The target is LiaF from Enterococcus cecorum, a protein involved in the response to antibiotics that act on the cell wall. The modelled binding site lies on beta strands and nearby loops, where hydrophobic side chains sit among charged and polar ones.

The target sequence, which may cover just one domain: MAKKNIIMVQTKEPSEEKEFISKKSYIGTQMIGNEVFEFDDINLTIFVGDSIIDLGNTILPKGKNVIVLRKGFGRTRILVPHGIQIDILHEAFRGEFHFQQYHYSLNAEEVKIHDMKYAESERKIKIISNVIMGDLEVIRV

The starting binder, a nanobody: DVQLQASGGGSVQAGGSLRLSCVASQNLSSDWVLGWYRQVPGSQRERVALILDDYITYAGSVEGRFTISRDNAKNSIYLQMNNLKPEDSAVYYCRAYLGRDYWGQGTQVTVSS

Folding the sequences together gives this model.
């Protein structure tokens, strides 16, 4: 059973002058971006639970904006702005991957999505995800 | 295949209220990403409000004035718009997403000063 909590975490900036949100949870639903905020890199390690990460109301700083997700079991939905270049590296033992026209059923497989203009874009998002069992959906909002 | 029918638009004076409705042709479970978007001619369609299960968020320009809600028994999504401003004038579209996008036909909202 998933608990539905919204957690906004302001953590110490890494050496690259970015703040990041870091959470560990064994059970529960995690939500990021429920309120308007300036984006920080996100590092999320979850054993069981569904996650919603909403970047549609965020202020994206210049440079690469990184989400790292490691999850055992559960669904993840990442809501991203239109017009932003995205790079996705997603690995799952079992689960569905959905992003725009890309739809894959994964069986110990890896998906790499790289927008053509990613490298030259000033503001961009990189998603690195490892999931044992669960779906990853990246949805333009 | 899901069909969405939007209604409730119209003309209103600044400071007034309108309630938009969107009826779906089938039941929309909590897994659906539901929202309202608006578009003025010559601009991109912009997100106004989104509801996903118990996660609700709004564009900054409408927060505190607009409320999104759903009624699962009626397969309906609503947008209550209070304290309307001329800059809220647009065609409003409802959206439902579960792996695929479905859009309503739009309903015009016009706010006169």
């Amino acid at each position: 059973m998933a608990k539905k909590n919204i957690i906004m975490v302001q953590t110490k900036e890494p050496s690259e002058e970015k703040e990041f949100i870091s959470k560990k949870s064994y059970i529960g639903t995690q939500m990021i971006g429920n309120e308007v905020f300036e984006f920080d890199d996100i590092n999320l390690t979850i054993f069981v639970g569904d996650s919603i990460i909403d970047l549609g109301n965020t202020i994206l700083p210049k440079g690469k904006n990184v989400i790292v997700l490691r999850k055992g079991f559960g669904r993840t939905r990442i809501l991203v702005p239109h017009g932003i270049q995205i790079d996705i590296l997603h690995e799952a033992f079992r689960g569905e991957f959905h992003f725009q026209q890309y739809h894959y059923s994964l069986n110990a497989e890896e998906v790499k999505i790289h927008d053509m203009k990613y490298a030259e874009s000033e503001r961009k998002i990189k998603i690195i995800s490892n999931v044992i069992m669960g779906d990853l959906e990246v949805i333009r909002v | 295949d899901v069909q969405l029918q939007a209604s409730g638009g119209g003309s209103v004076q600044a400071g007034g209220s309108l309630r938009l409705s969107c009826v779906a042709s089938q039941n929309l479970s909590s897994d659906w990403v539901l929202g309202w978007y608006r578009q003025v001619p010559g601009s991109q369609r912009e997100r106004v409000a989104l509801i996903l299960d118990d996660y609700i968020t709004y564009a900054g320009s409408v927060e505190g004035r607009f409320t999104i809600s759903r009624d699962n028994a009626k397969n309906s999504i609503y947008l209550q718009m209070n304290n309307l401003k001329p800059e809220d004038s647009a065609v409003y579209y409802c959206r439902a997403y579960l792996g695929r996008d479905y859009w309503g036909q739009g309903t015009q909202v016009t706010v006169s000063s």

Residues are numbered sequentially along each chain, not by an antibody scheme. Every structure and effect on binding here comes from computation rather than experiment. Each variant is built from the best design so far, called the reference, and compared with it.

## Variant 1: R95I

After R95I, the binder is predicted to show a large loss in affinity relative to the starting design. R95, in CDR3, hydrogen bonds to the backbone of the target's R140. Isoleucine's side chain cannot make that bond, which may explain the loss, though the variant has no reliable bound structure to inspect.

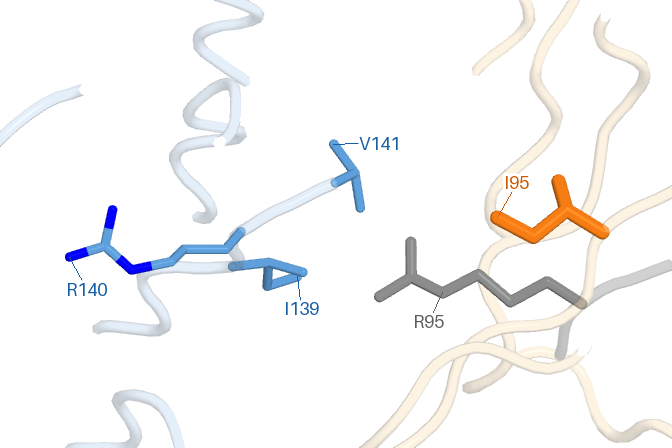
R95I beside target I139, R140 and V141, with the old side chain in gray, the new one in orange and target residues in blue. These views use one predicted model apiece and draw its polar contacts as dashes; a bond that most other predictions lack is treated as absent in the text.

## Variant 2: Y55K and Y97L

Two mutations are made, Y55K and Y97L, and the predicted outcome is a steep decline in binding. In CDR2, Y55 rests against target M31, N34, I52 and D54, and hydrogen bonds to D54 and the G33 backbone. In CDR3, Y97 lies against target I139. Removing both rings probably costs packing, but the variant cannot be placed with confidence, and neither mutation can be singled out.

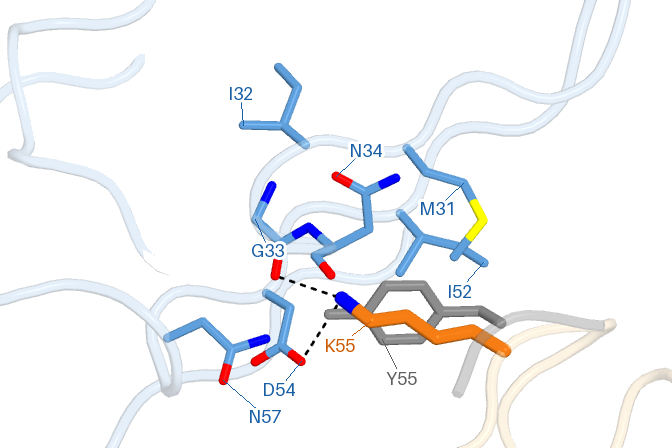
Y55K with target residues including M31, N34, I52 and D54.

## Variant 3: L52E and I56H

L52E with I56H, compared with the reference, is predicted to reduce affinity. Both sit in CDR2, where L52 packs against target I52 and R77, while I56 only grazes target N34. A charge may be unwelcome beside the target's isoleucine, although the new binding geometry is too uncertain to tell.

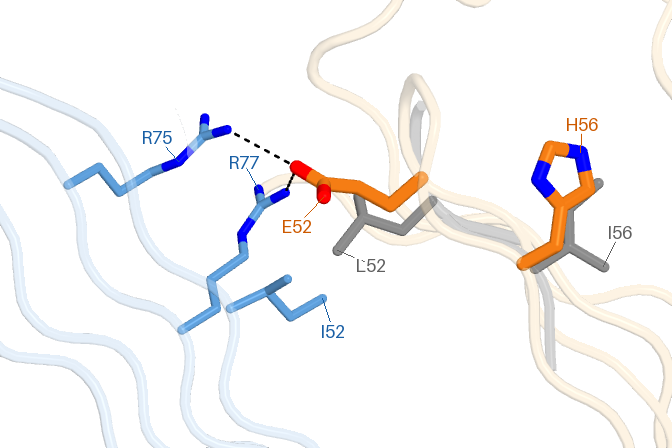
L52E and I56H with target I52, R75 and R77.

## Variant 4: T57S

After T57S, the binder is expected to gain affinity. This CDR2 position keeps its hydroxyl but sheds a methyl group, and its hydrogen bond moves from target N57 to target D54. The smaller serine may aim its hydroxyl at the carboxylate more easily. Although the binder's framework residue R47 loses its salt bridge to that same aspartate, this variant becomes the reference.

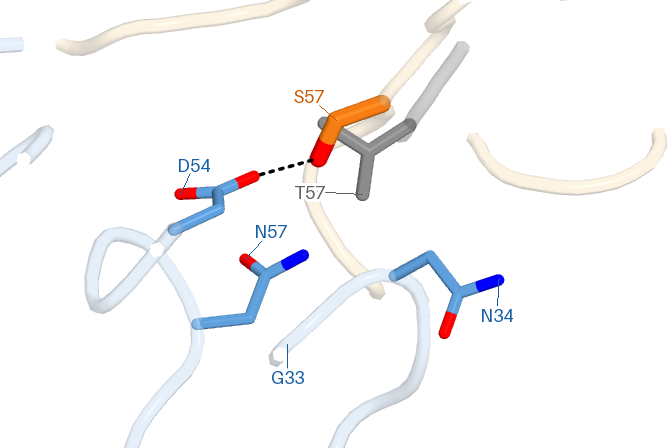
T57S with target G33, N34, D54 and N57.

## Variant 5: S30T and L98K

The binder takes on S30T in CDR1 and L98K in CDR3, and predicted binding improves. S30 only brushes target R77, and T30, L98 and K98 make no consistent target contact. Elsewhere, binder V33 now packs against target I139, so the benefit may come indirectly through loop shape. Both mutations carry forward, their separate contributions unknown.

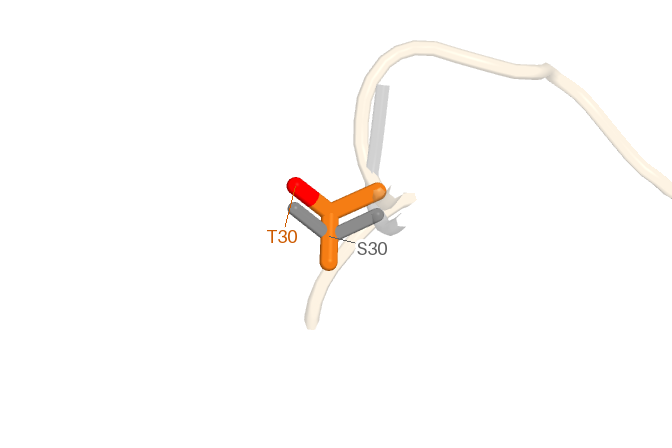
S30T, with the old binder overlaid on the new pose and no target residue near enough to draw.

## Variant 6: D31A and Y97P

Together, D31A and Y97P are predicted to reduce affinity sharply. Alanine removes the salt bridge between CDR1's D31 and target R75, while proline still touches target I139. The binder shifts: its R47 regains the salt bridge to target D54, but its L50 leaves target L79. The missing charge and proline's backbone constraint could both contribute.

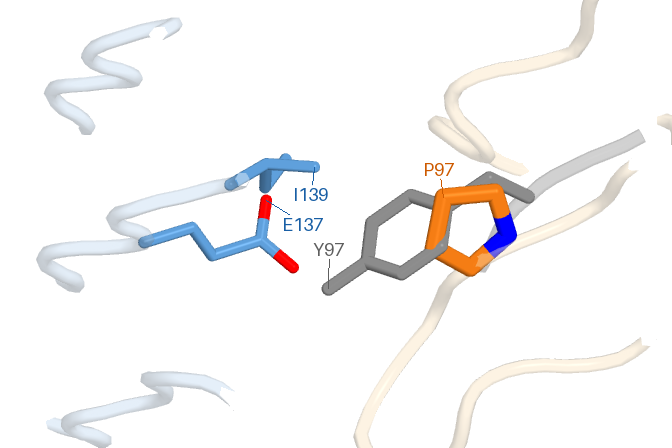
Y97P with target E137 and I139.

## Variant 7: Y55S and S57D

After Y55S and S57D, modelled affinity falls far below the reference. Both original residues hydrogen bond to target D54, and Y55 also packs against target I6, M8 and I52. No dependable pose emerges, but serine plausibly leaves a gap, while the new aspartate may repel the target's.

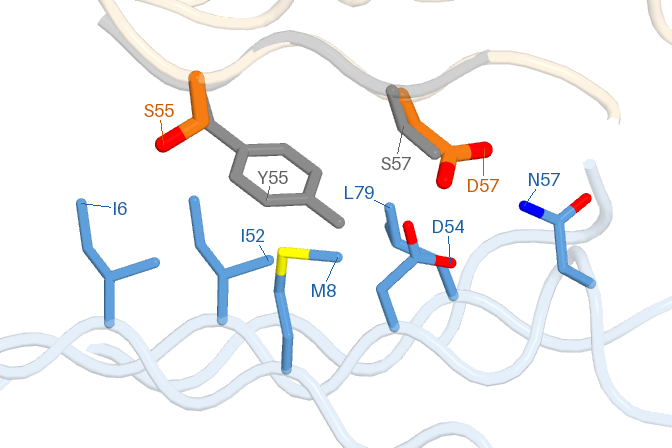
Y55S and S57D overlaid on the earlier design's pose, with target residues including I6, M8, I52 and D54.

## Variant 8: Y55L

A single mutation is made, Y55L, and the computed result is a large decline in binding. Leucine packs against target M31, N34, I52 and D54, but cannot reproduce tyrosine's hydrogen bond to D54. Binder Y37 also loses contact with target V141, and binder Y58 its backbone bond to target N57. Hydrophobic packing alone appears insufficient at position 55.

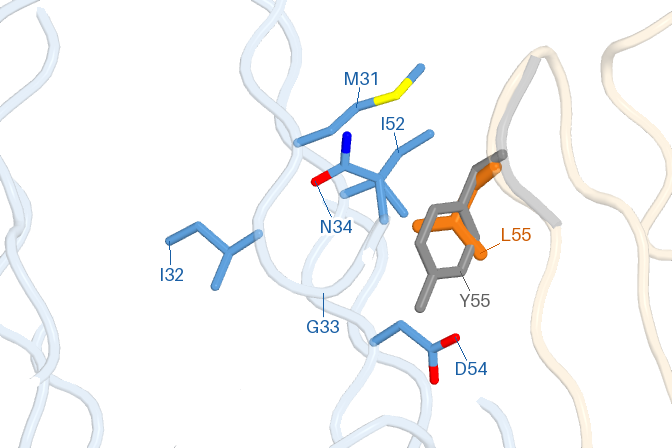
Y55L near target M31, N34, I52 and D54, with the old binder overlaid on the new pose.

## Variant 9: D53P

D53P, compared with the reference, is predicted to lower affinity. This CDR2 aspartate forms a salt bridge with target K4, whereas proline merely skims target R77. The binder moves, and its L50, L52 and Y58 lose their respective contacts with target L79, I52 and N57. Proline may be distorting the loop as well as removing a charge.

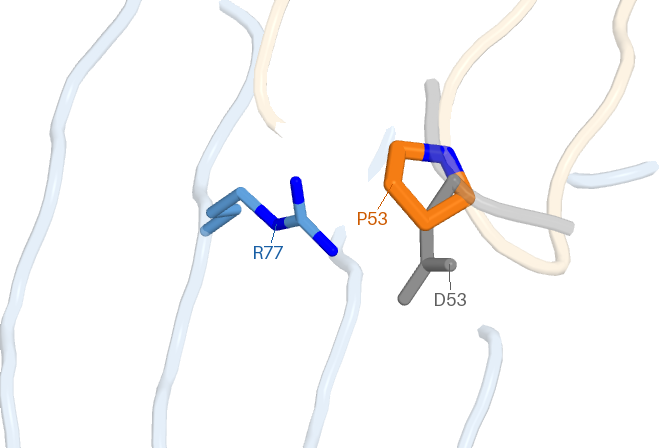
D53P near target R77, with the old binder overlaid on the new pose.

## Variant 10: L52I and Y58L

After L52I and Y58L, predicted affinity is about level with the reference, which stays in place. The new isoleucine still meets target I52 and trades target R77 for L79. Binder position 58, also in CDR2, bonds to target N57 through its backbone, which leucine supplies equally well. These preserved roles may explain the tie, even though binder V33 slips off target I139.

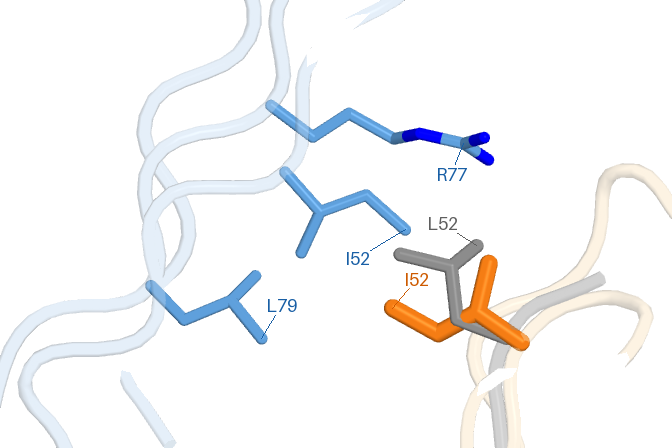
L52I near target I52, R77 and L79, with the old binder overlaid on the new pose.

## Variant 11: T30S and S57T

T30S and S57T restore two starting residues, and the predicted outcome is weaker binding. Position 30 has no stable target contact either way. Threonine at 57 switches the hydrogen bond from target D54 back to target N57, while binder R47 recovers its salt bridge but loses its bond to the backbone of target G56. This mirrors variant 4, pointing to position 57 without excluding a role for 30.

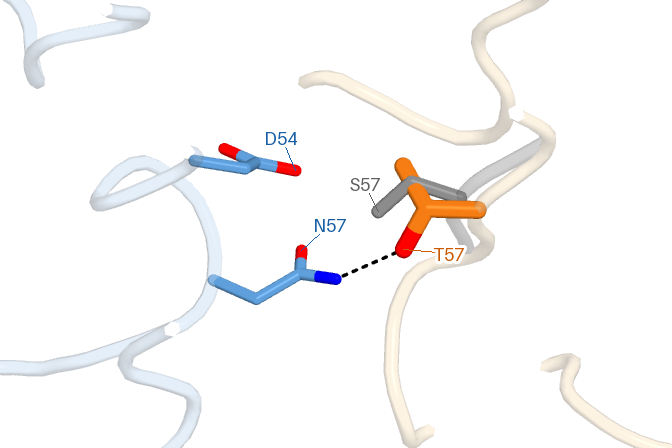
S57T with target D54 and N57.

## Variant 12: S57R

S57R is predicted to reduce affinity for the target. Arginine replaces serine's hydrogen bond to target D54 with a salt bridge, but the binder repositions. Its V33 loses target I139, and its R47 no longer bonds to the backbone of target G56. Accommodating the long side chain seems to cost more than the charge pair returns.

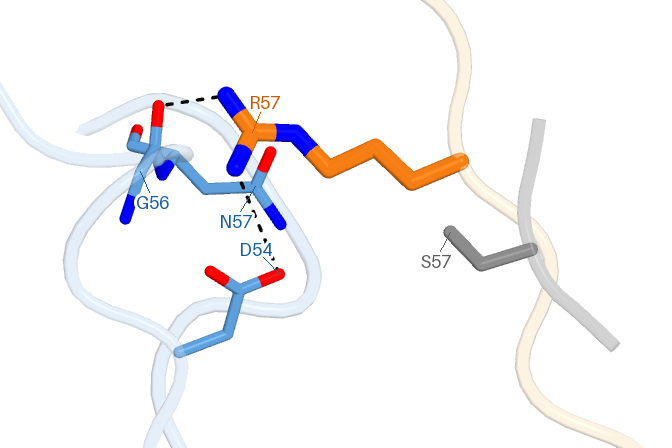
S57R with target D54, G56 and N57.

## Variant 13: V33L

After V33L, the binder shows a predicted gain in affinity. Both valine and leucine at this CDR1 position pack against target I139, so no new partner explains the gain. Leucine's longer reach may simply give a closer fit. This variant becomes the reference.

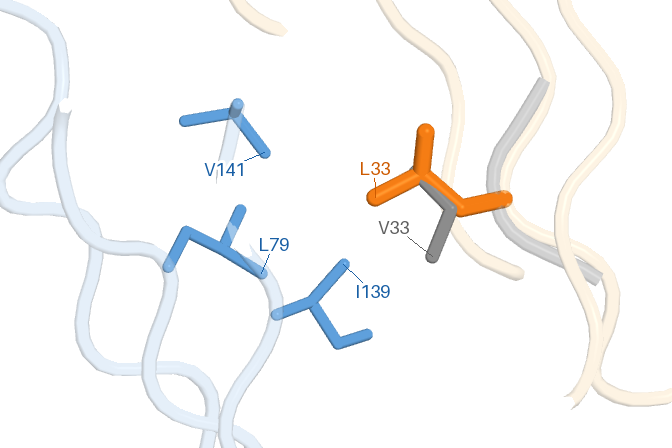
V33L near target L79, I139 and V141, with the old binder overlaid on the new pose.

## Variant 14: L50I

The mutation L50I is made in CDR2, and computed binding is essentially unchanged. Leucine sits against target L79 and V141, while isoleucine makes only glancing contact with them and with target D54. The looser packing does not explain the tie. The reference keeps L50.

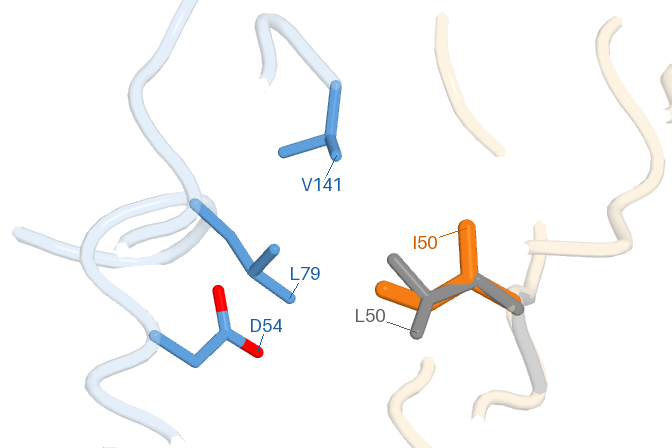
L50I with target D54, L79 and V141.

## Variant 15: S57N

S57N, compared with the reference, is predicted to preserve affinity. Asparagine hydrogen bonds to target D54 just as serine does, suggesting that a compact, neutral donor suffices if it engages that aspartate. Serine stays.

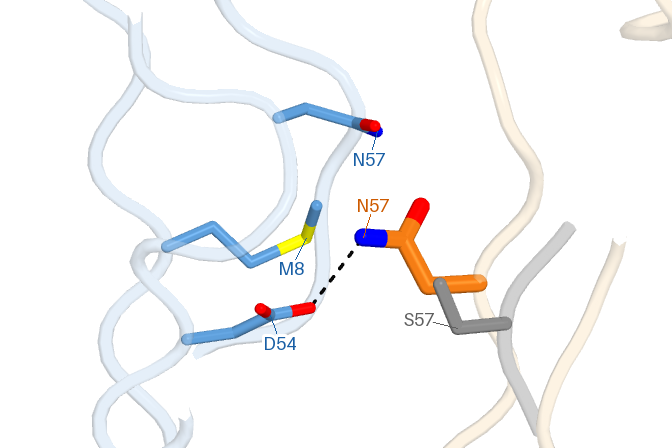
S57N with target M8, D54 and N57.

## Variant 16: L33M and D53P

After L33M and D53P, the binder is expected to lose affinity. Methionine keeps contact with target I139 and reaches target V141. Proline removes D53's salt bridge, which in this reference is with target R77. Binder L50, L52 and Y58 lose the same contacts as in variant 9, making proline the likelier cause and leaving methionine's own effect unknown.

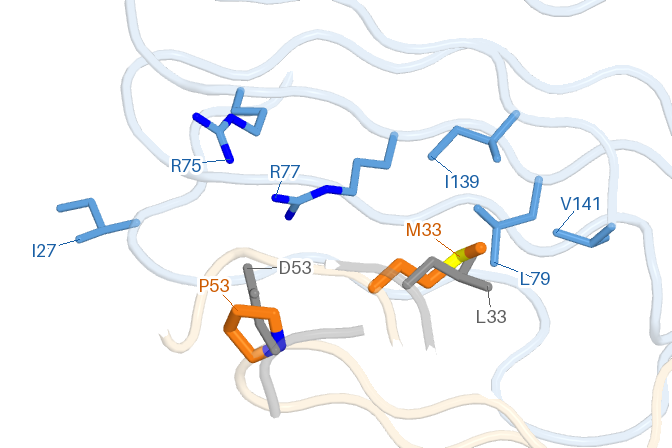
L33M and D53P with target residues including R77, L79, I139 and V141.

## Variant 17: Y55K and Y97I

The binder receives Y55K and Y97I, and predicted binding declines steeply. Lysine forms a salt bridge with target D54 and contacts target G33 and N34, but gives up tyrosine's packing against target I52. Isoleucine at 97 still meets target I139. The pose changes, adding CDR3 contacts with target E137 and H103 while parting binder L50 from target L79 and binder S57 from target D54. The new contacts apparently fail to compensate, though the two mutations' effects cannot be separated.

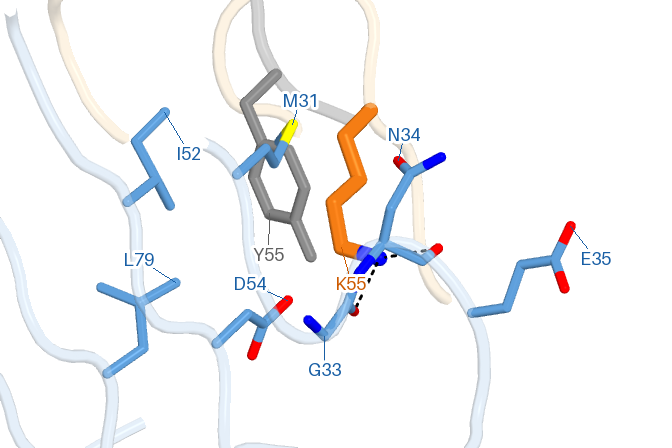
Y55K with target residues including G33, N34, I52 and D54.

## What the predictions favor

The best design carries S30T, V33L, T57S and L98K. It has a confidently modelled interface and is predicted to bind far better than the starting nanobody.

Its sequence: DVQLQASGGGSVQAGGSLRLSCVASQNLSTDWLLGWYRQVPGSQRERVALILDDYISYAGSVEGRFTISRDNAKNSIYLQMNNLKPEDSAVYYCRAYKGRDYWGQGTQVTVSS

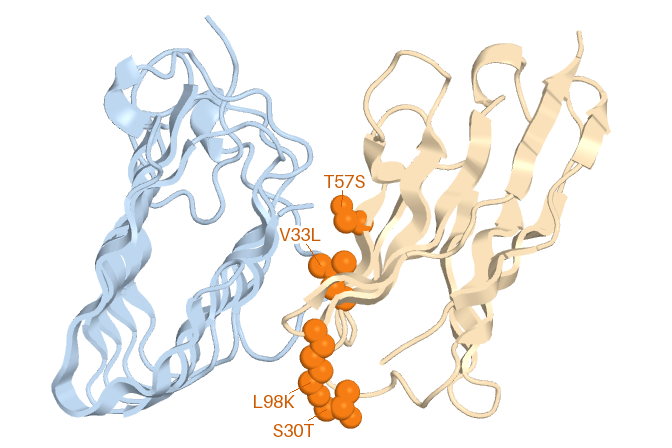
The whole final complex, with the target in pale blue, the binder in pale orange and side chains that differ from the start as orange spheres.

The predictions favor a binder that meets target D54 with neutral hydrogen bond donors: tyrosine at 55, whose ring also covers target I52, and serine or asparagine at 57. They favor hydrophobic side chains over target I52, L79, I139 and V141, supplied by binder L33, Y37, L50, L52 and Y97. Leucine beats valine at 33, and isoleucine is tolerated at 50 and 52.

Around that core, the favored design pairs binder D31 and D53 with target R75 and R77. Its R47 and the backbone of its Y58 hold the target's G56 and N57 loop, and its R95 bonds to the backbone of target R140.

The predictions argue against replacing Y55, putting isoleucine at 95 or proline at 53, and using threonine or arginine at 57. Acidic residues at 52 and 57 also look unfavorable, though they appear only in paired mutations. A salt bridge to target D54 does not seem worth disturbing the surrounding fit.